Student: The target is the ABC-type transport auxiliary lipoprotein component domain-containing protein from Planctomycetota.

Target sequence: MKLRWPKLYVYSTFIVFSIMFTGCGRTSYSKRTYILDAARQPEPGQAESHATIDVRRFTIDSAFADKGFVYRRGEHEYESDFYNQFLISPAVMISETTRHWLCRSGICERVLVPGSRLESTHTLEANITALYADVRDKSSPSAVMELRAFLIANNNNDESVILGERYQASCPLQSNTPEAFVEALDKCLAEILTSLEKDLKKELSPT

Starting binder: MVKRFKDLSPKEKEWDLLQMYAAFRRRKGKSGSFSAFKRSVRRYFKDDDDEWEKLLRVVKAYVRRR

The two are predicted to dock like this:
Amino acid sequence: MKLRWPKLYVYSTFIVFSIMFTGCGRTSYSKRTYILDAARQPEPGQAESHATIDVRRFTIDSAFADKGFVYRRGEHEYESDFYNQFLISPAVMISETTRHWLCRSGICERVLVPGSRLESTHTLEANITALYADVRDKSSPSAVMELRAFLIANNNNDESVILGERYQASCPLQSNTPEAFVEALDKCLAEILTSLEKDLKKELSPT
Amino acid sequence: MVKRFKDLSPKEKEWDLLQMYAAFRRRKGKSGSFSAFKRSVRRYFKDDDDEWEKLLRVVKAYVRRR
């Protein structure tokens, strides 16, 4: 009497093994990652004020907090991009860019990094309230950025909010590509930081 | 384009004040009283007592829920 169990076990093992491999033949996915690179030319000469500014980590509205690019397709319709994203969190990236921009602007003696224990004369807080591609008009896509920023004067035991404005920019895309969106965002950020710097300079000026 | 606080809608002003308060609490922790917060933002409302009281009541009520 010959048992045919080995052939039966081979078929069962092969079926289970085949099921285990069904996920291995997938098409490869490729994500593309981007950074913002809004740069300010350094201002020559001495600082325009003796302020030491603590630039705090920025917060970001949760709709824009993830790395994936966000597209506005309707008044209430926003869509996240699975394939195109920022290399690092947009809140971190934009706050570091802002710190570097202000450092190069010459508006103050010193700009502090996060976690510094040095005393500051002023604190800059901000919230990113918009960070998206506006594609509601398919013939005229634009990058949109808004920053809500507060400058706080530190007076020993008290604080005073001396600046609290919203800075918005909308910059057209040169084409319907992720690269064009990033370039337009760089322009948006440069416009926002130029306006913010002007307001900071006014508040920090002696008079 | 810069949107000045005084030109914001009442809803936008409420949201901006709530963000200022949230940031204030992150900086001050337990030593950050609502009275200290009110002093910190007073310059935005110095000439408008009615708006001052309305917006601060909204912020205070929102704080109590959290």
């Amino acid at each position: 009497m010959k048992l045919r169990w080995p052939k039966l076990y081979v078929y069962s093992t092969f079926i289970v093994f085949s099921i285990m491999f069904t996920g291995c033949g997938r098409t490869s996915y490729s994500k593309r990652t981007y950074i913002l690179d809004a740069a300010r030319q350094p201002e020559p000469g001495q600082a325009e004020s003796h302020a030491t500014i603590d630039v705090r980590r920025f917060t970001i509205d949760s709709a824009f907090a993830d790395k994936g690019f966000v597209y506005r397709r309707g008044e209430h319709e926003y869509e996240s991009d699975f394939y195109n994203q920022f290399l690092i969190s947009p809140a971190v990236m934009i706050s570091e860019t802002t710190r570097h921009w202000l450092c190069r602007s010459g508006i103050c003696e010193r700009v502090l990094v996060p976690g510094s224990r040095l005393e500051s004369t002023h604190t800059l807080e901000a919230n990113i309230t918009a960070l998206y591609a506006d594609v509601r008009d398919k013939s005229s896509p634009s990058a949109v950025m808004e920053l809500r920023a507060f400058l706080i004067a530190n007076n020993n035991n008290d604080e005073s909010v001396i600046l609290g404005e919203r800075y918005q920019a909308s910059c057209p895309l040169q084409s319907n590509t992720p690269e064009a969106f990033v370039e337009a965002l760089d322009k948006c950020l440069a416009e926002i930081l130029t306006s913010l710097e002007k307001d900071l300079k006014k508040e920090l000026s002696p008079t | 384009m810069v949107k000045r606080f005084k030109d914001l809608s009442p809803k936008e002003k409420e949201w901006d004040l709530l963000q200022m308060y949230a940031a204030f609490r992150r900086r001050k922790g337990k030593s950050g009283s609502f009275s200290a917060f009110k002093r910190s933002v007073r310059r935005y409302f110095k000439d408008d007592d009615d708006e001052w009281e309305k917006l601060l009541r909204v912020v205070k009520a929102y704080v109590r829920r959290r």

Every structure and outcome here is a computed prediction, not an assay result.

Taking the starting binder as the reference, how would you categorise K3E with E12Q? Its strand residue Lys3 forms a salt bridge with target Glu146, and its first-helix Glu12 another with target Arg166.

Tutor: Affinity-reducing, by prediction. Glu3 keeps a backbone hydrogen bond to target Arg166 but faces like-charged Glu146, while Gln12 only grazes Arg166. Either lost charge pair could be responsible.

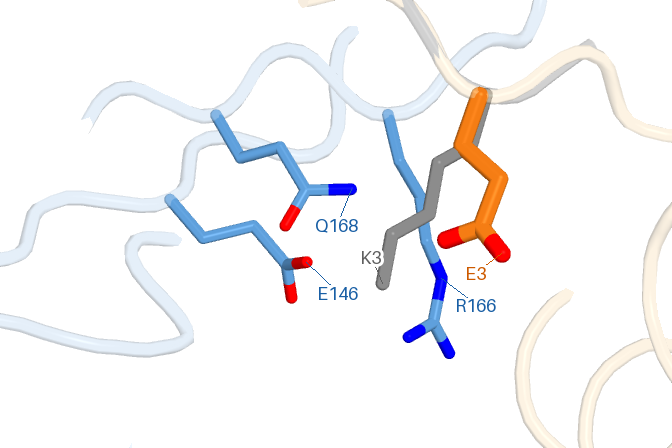
K3E beside target Glu146, Arg166 and Gln168, with the old side chain gray, the new one orange and target residues blue. Dashes in these pictures mark polar contacts in a single prediction; the text counts only contacts that most of the models share.

Student: Do R4Y and S40H improve, impair or maintain binding? Binder Arg4, in a loop, pairs with target Asp199; Ser40, in the second helix, bonds backbone to backbone with target Val161.

Tutor: They are predicted to impair it greatly. No reliable pose emerges, so the cause is unclear.

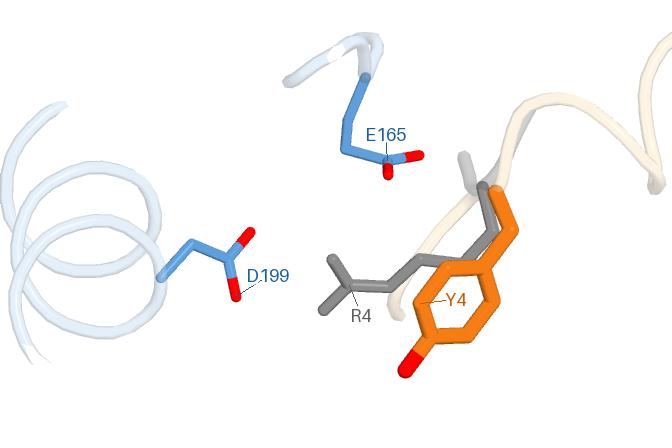
R4Y overlaid on the reference pose, with target Glu165 and Asp199.

Student: Binder Ala23 rests against target Glu125, and Arg27 bridges target Glu125 and Glu159. Does the A23I, R27K variant bind more tightly than the reference?

Tutor: No, far less tightly in the model. Ile23 meets target Phe150, and Lys27 finds no stable partner. Lysine may not span both acids as arginine does, though Ile23 could also contribute.

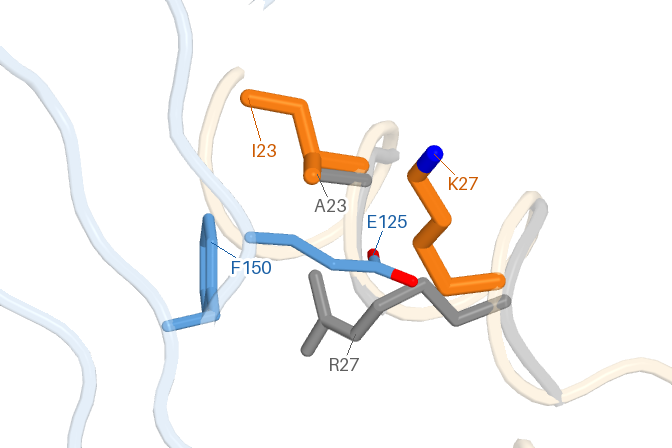
R27K and A23I near target Glu125 and Phe150, with the old binder overlaid on the new pose.

Student: Are K3R and Q19F favourable or unfavourable? Binder Lys3 pairs with target Glu146, and Gln19 lies against target Arg148 and Phe150.

Tutor: Predicted favourable, so this becomes the reference. Arg3 keeps the salt bridge and adds packing against target Gln168, despite nearby positive Arg166. Phe19 lies on target Asn127 and Arg148. Broader side chains may cover the target's strands better, but neither substitution is isolated.

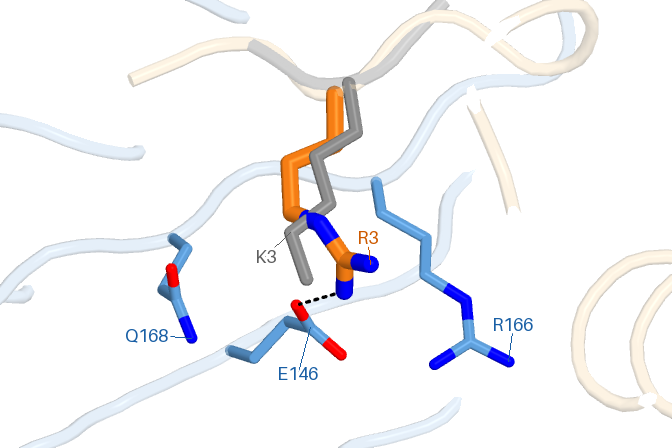
K3R with target Glu146, Arg166 and Gln168.

Student: How would you categorise A23I with K28Y? Binder Ala23 touches target Glu125 and Phe150; Lys28 hydrogen-bonds to the backbone of target Asn157.

Tutor: Strongly affinity-reducing, as computed. Ile23 retains only Phe150, and Tyr28 bonds to target Glu159's backbone. The binder shifts, losing its Arg3 salt bridge, perhaps to accommodate the added bulk.

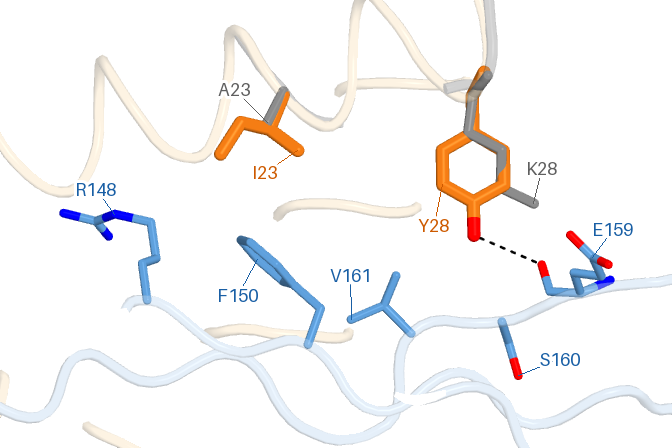
K28Y and A23I near target Arg148, Phe150 and Glu159 to Val161, with the old binder overlaid on the new pose.

Student: What is your estimate for R39K with V58L? Neither binder residue has a steady hold on the target.

Tutor: They likely maintain predicted binding, and the reference stays. Lys39 pairs with target Asp158, apparently to little effect, while Leu58 makes no lasting contact.

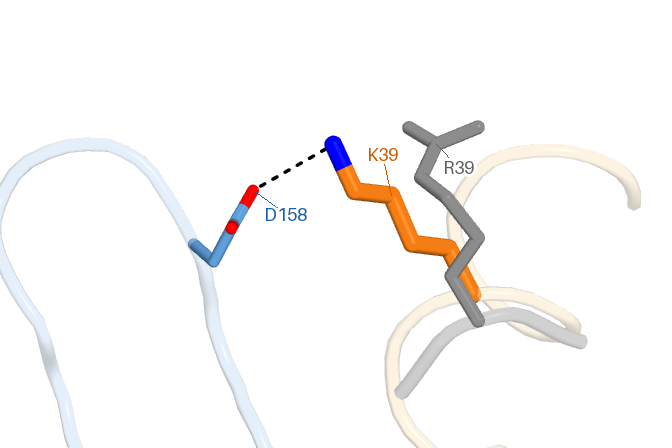
R39K with target Asp158.

Student: Does combining M20I, R39K and F45L give tighter binding? Of these binder residues, only Met20 steadily touches the target, at Phe150.

Tutor: Yes, tighter by prediction, and all three carry forward. Ile20 still meets Phe150, Lys39 pairs with target Asp158, and Leu45 stays off the interface. Since R39K appeared in a neutral variant, M20I or F45L more likely matters, though the contacts don't show how.

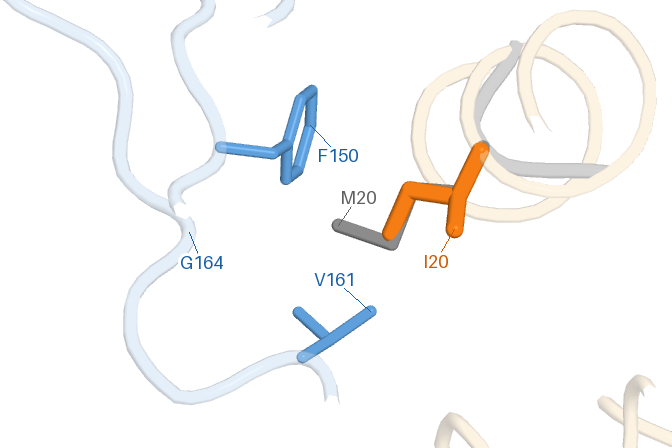
M20I with target Phe150, Val161 and Gly164.

Student: Is E12R with R27K favourable? Binder Glu12 pairs with target Arg166, and Arg27 with target Glu125 and Glu159.

Tutor: Very unfavourable in the model. Arg12 loses its hold, plausibly repelled by Arg166. Lys27 keeps Glu159 and hydrogen-bonds to target Thr123 and Asn154, but again misses Glu125.

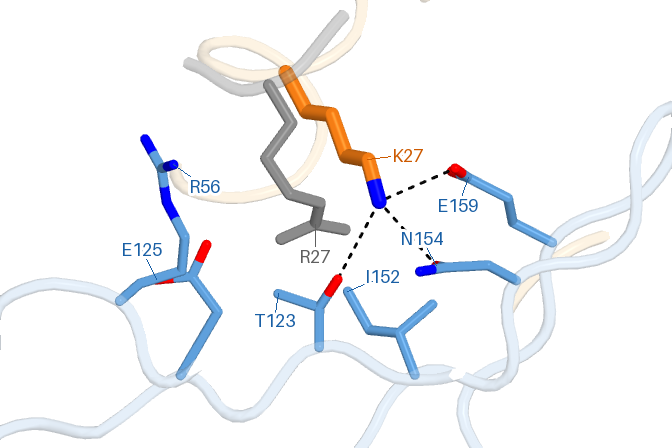
R27K with target Arg56, Thr123, Glu125, Ile152, Asn154 and Glu159.

Student: Which category fits R3E with K28H? Binder Arg3 and Lys28 form salt bridges with target Glu146 and Glu159, respectively.

Tutor: Predicted affinity-reducing. Glu3 again confronts Glu146, and His28 trades a salt bridge for a hydrogen bond. Both target acids seem to prefer a positive partner.

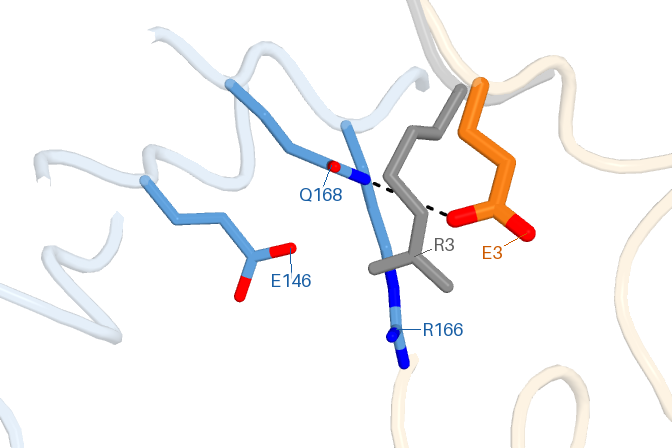
R3E with target Glu146, Arg166 and Gln168.

Student: What would you estimate for D16G, R43W and Y44A? Binder Asp16 bridges target Arg148 and Arg166, Arg43 skims target Ser160 and Ile162, and Tyr44 covers target Val161, Leu163 and Gly164.

Tutor: They likely impair binding severely; the prediction settles on no trustworthy pose. Removing both the acid and the aromatic ring may strip away anchors, and glycine can destabilise a helix, but the effects are inseparable.

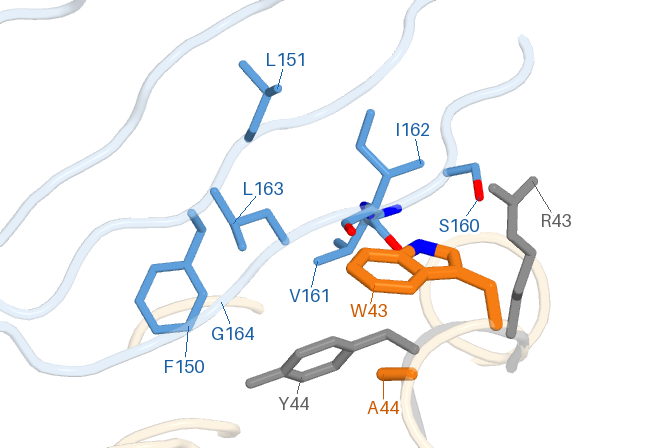
Y44A and R43W overlaid on the reference pose, with target Phe150, Leu151 and Ser160 to Gly164.

Student: Binder Val2 sits against target Glu165 and Tyr167, and Ala23 against target Glu125. Does V2E with A23N bind more tightly?

Tutor: No, much less tightly, as modelled. Asn23 hydrogen-bonds to Glu125, but Glu2 approaches target Glu165 and Asp199. Repulsion may explain why binder Arg4 also loses its salt bridge to Asp199.

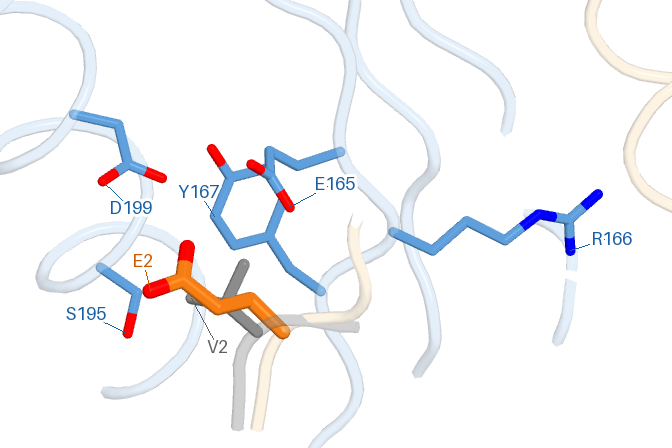
V2E with target Glu165, Arg166, Tyr167, Ser195 and Asp199.

Student: Are M1I and S40L favourable? Binder Met1 and Ser40 make backbone hydrogen bonds with target Gln168 and Val161, respectively.

Tutor: Unfavourable, by prediction. Both bonds persist, and Leu40 touches more of the target, though binder Arg27 leaves target Ile152. The contacts offer no clear explanation.

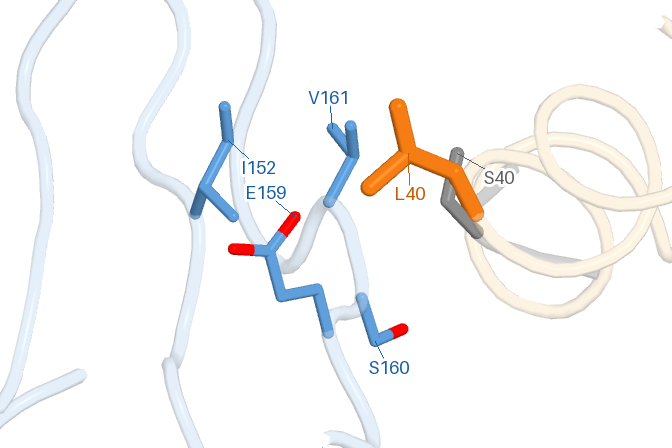
S40L with target Ile152, Glu159, Ser160 and Val161.

Student: How would you categorise W15E with R66Q? Binder Trp15 only brushes target Arg148 and Arg166, and terminal Arg66 has no regular partner.

Tutor: Predicted affinity-enhancing, making this the reference. Glu15 joins binder Glu12 and Asp16 in pairing with target Arg166, while Gln66 stays unengaged. The extra salt bridge is the likelier cause, although R66Q may contribute.

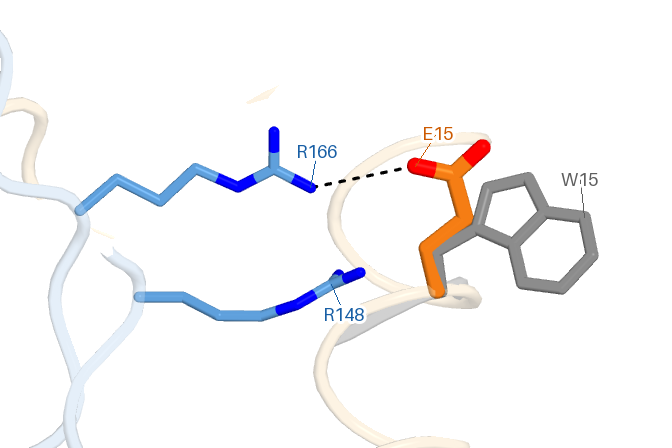
W15E with target Arg148 and Arg166.

Student: Do S33A and R43K improve, impair or maintain binding? Neither binder residue consistently touches the target.

Tutor: They likely impair it, as computed. Ala33 remains unengaged and Lys43 just grazes target Ser160. Binder Arg27 loses target Glu125, suggesting an indirect effect that the local contacts don't explain.

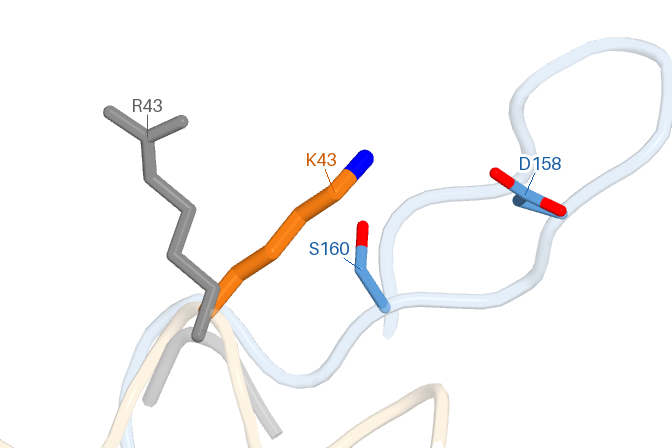
R43K with target Asp158 and Ser160.

Student: Does A23I with A36R bind more tightly? Binder Ala23 touches target Glu125, and Ala36 has no steady contact.

Tutor: No, less tightly in the prediction. Arg36 bonds to target Asn157's backbone. Ile23 still touches Glu125, but binder Phe19 and Ile20 no longer do, hinting at crowding.

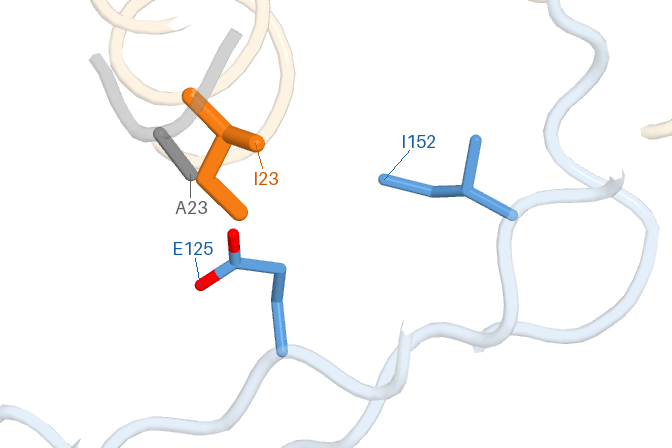
A23I with target Glu125 and Ile152.

Student: Is A23I favourable alongside R42K? Binder Ala23 meets target Glu125, while Arg42 holds nothing steadily.

Tutor: Predicted unfavourable. Lys42 stays free, and the same neighbours leave Glu125. That repetition points toward Ile23, without isolating it.

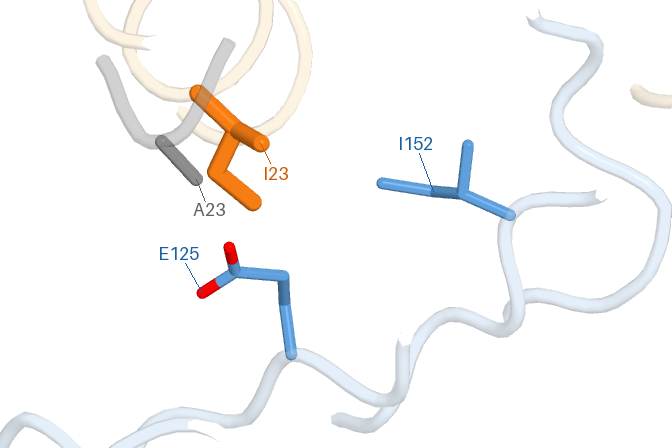
A23I beside target Glu125 and Ile152.

Student: Which category fits K28Y with A36R? Binder Lys28 pairs with target Glu159; Ala36 lacks a stable partner.

Tutor: Affinity-reducing, as modelled. Tyr28 hydrogen-bonds to Glu159 and Arg36 takes over the salt bridge, but binder Tyr44 loses target Phe150. Relocating the charge may disturb nearby packing.

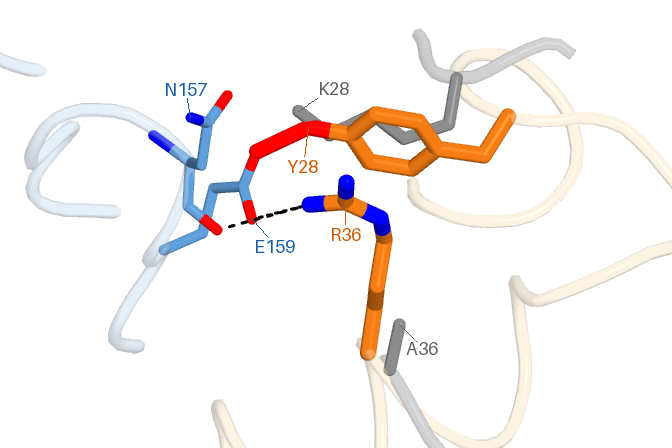
K28Y and A36R with target Asn157 and Glu159.

Student: What is your estimate for F5L with A23N? Binder Phe5 bonds through its backbone to target Glu165, and Ala23 touches target Glu125.

Tutor: They likely impair predicted binding. Leu5 preserves the bond and Asn23 adds one to Glu125, yet binder Phe19 and Ile20 again lose that residue. Asparagine, like isoleucine, may be too large here.

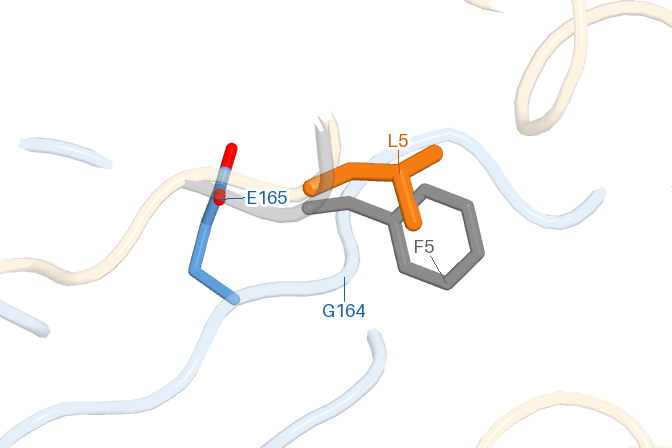
F5L with target Gly164 and Glu165.

Student: Which design is best overall?

Tutor: The one carrying K3R, W15E, Q19F, M20I, R39K, F45L and R66Q. It is predicted to bind far better than the starting binder, with a confidently modelled interface.

Final binder: MVRRFKDLSPKEKEEDLLFIYAAFRRRKGKSGSFSAFKKSVRRYLKDDDDEWEKLLRVVKAYVRRQ

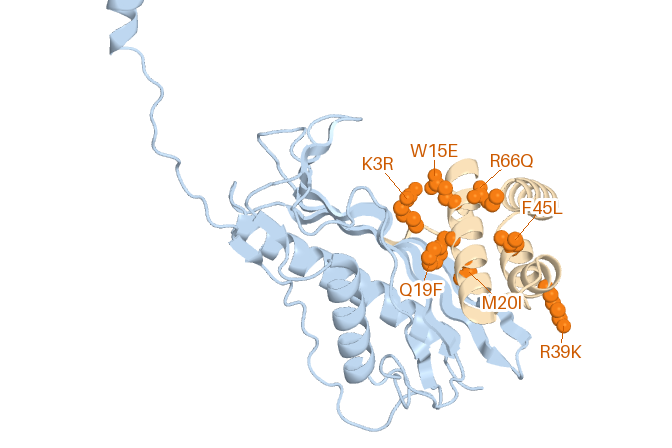
The final complex, with the target pale blue, the binder pale orange and side chains that differ from the start as orange spheres.

Student: What does this target want from a binder?

Tutor: The predictions favour a short binder strand bonded along the backbone of target Arg166 and Gln168, with nonpolar Val2 against target Tyr167. They favour matched charges: binder Arg3 for target Glu146, Arg4 for Glu165 and Asp199, Arg27 for Glu125 and Glu159, and Lys28 for Glu159. Acids at binder positions 12, 15 and 16 suit target Arg166, with Asp16 also reaching Arg148.

Around target Phe150, they favour hydrophobic cover from binder Phe19, Ile20 and Tyr44, with small residues at binder positions 23 and 40.

They disfavour acids at binder positions 2 and 3, lysine at 27, larger side chains at 23, and giving up the charges at 12 or 28. Because substitutions always come in combination, these preferences remain inferences.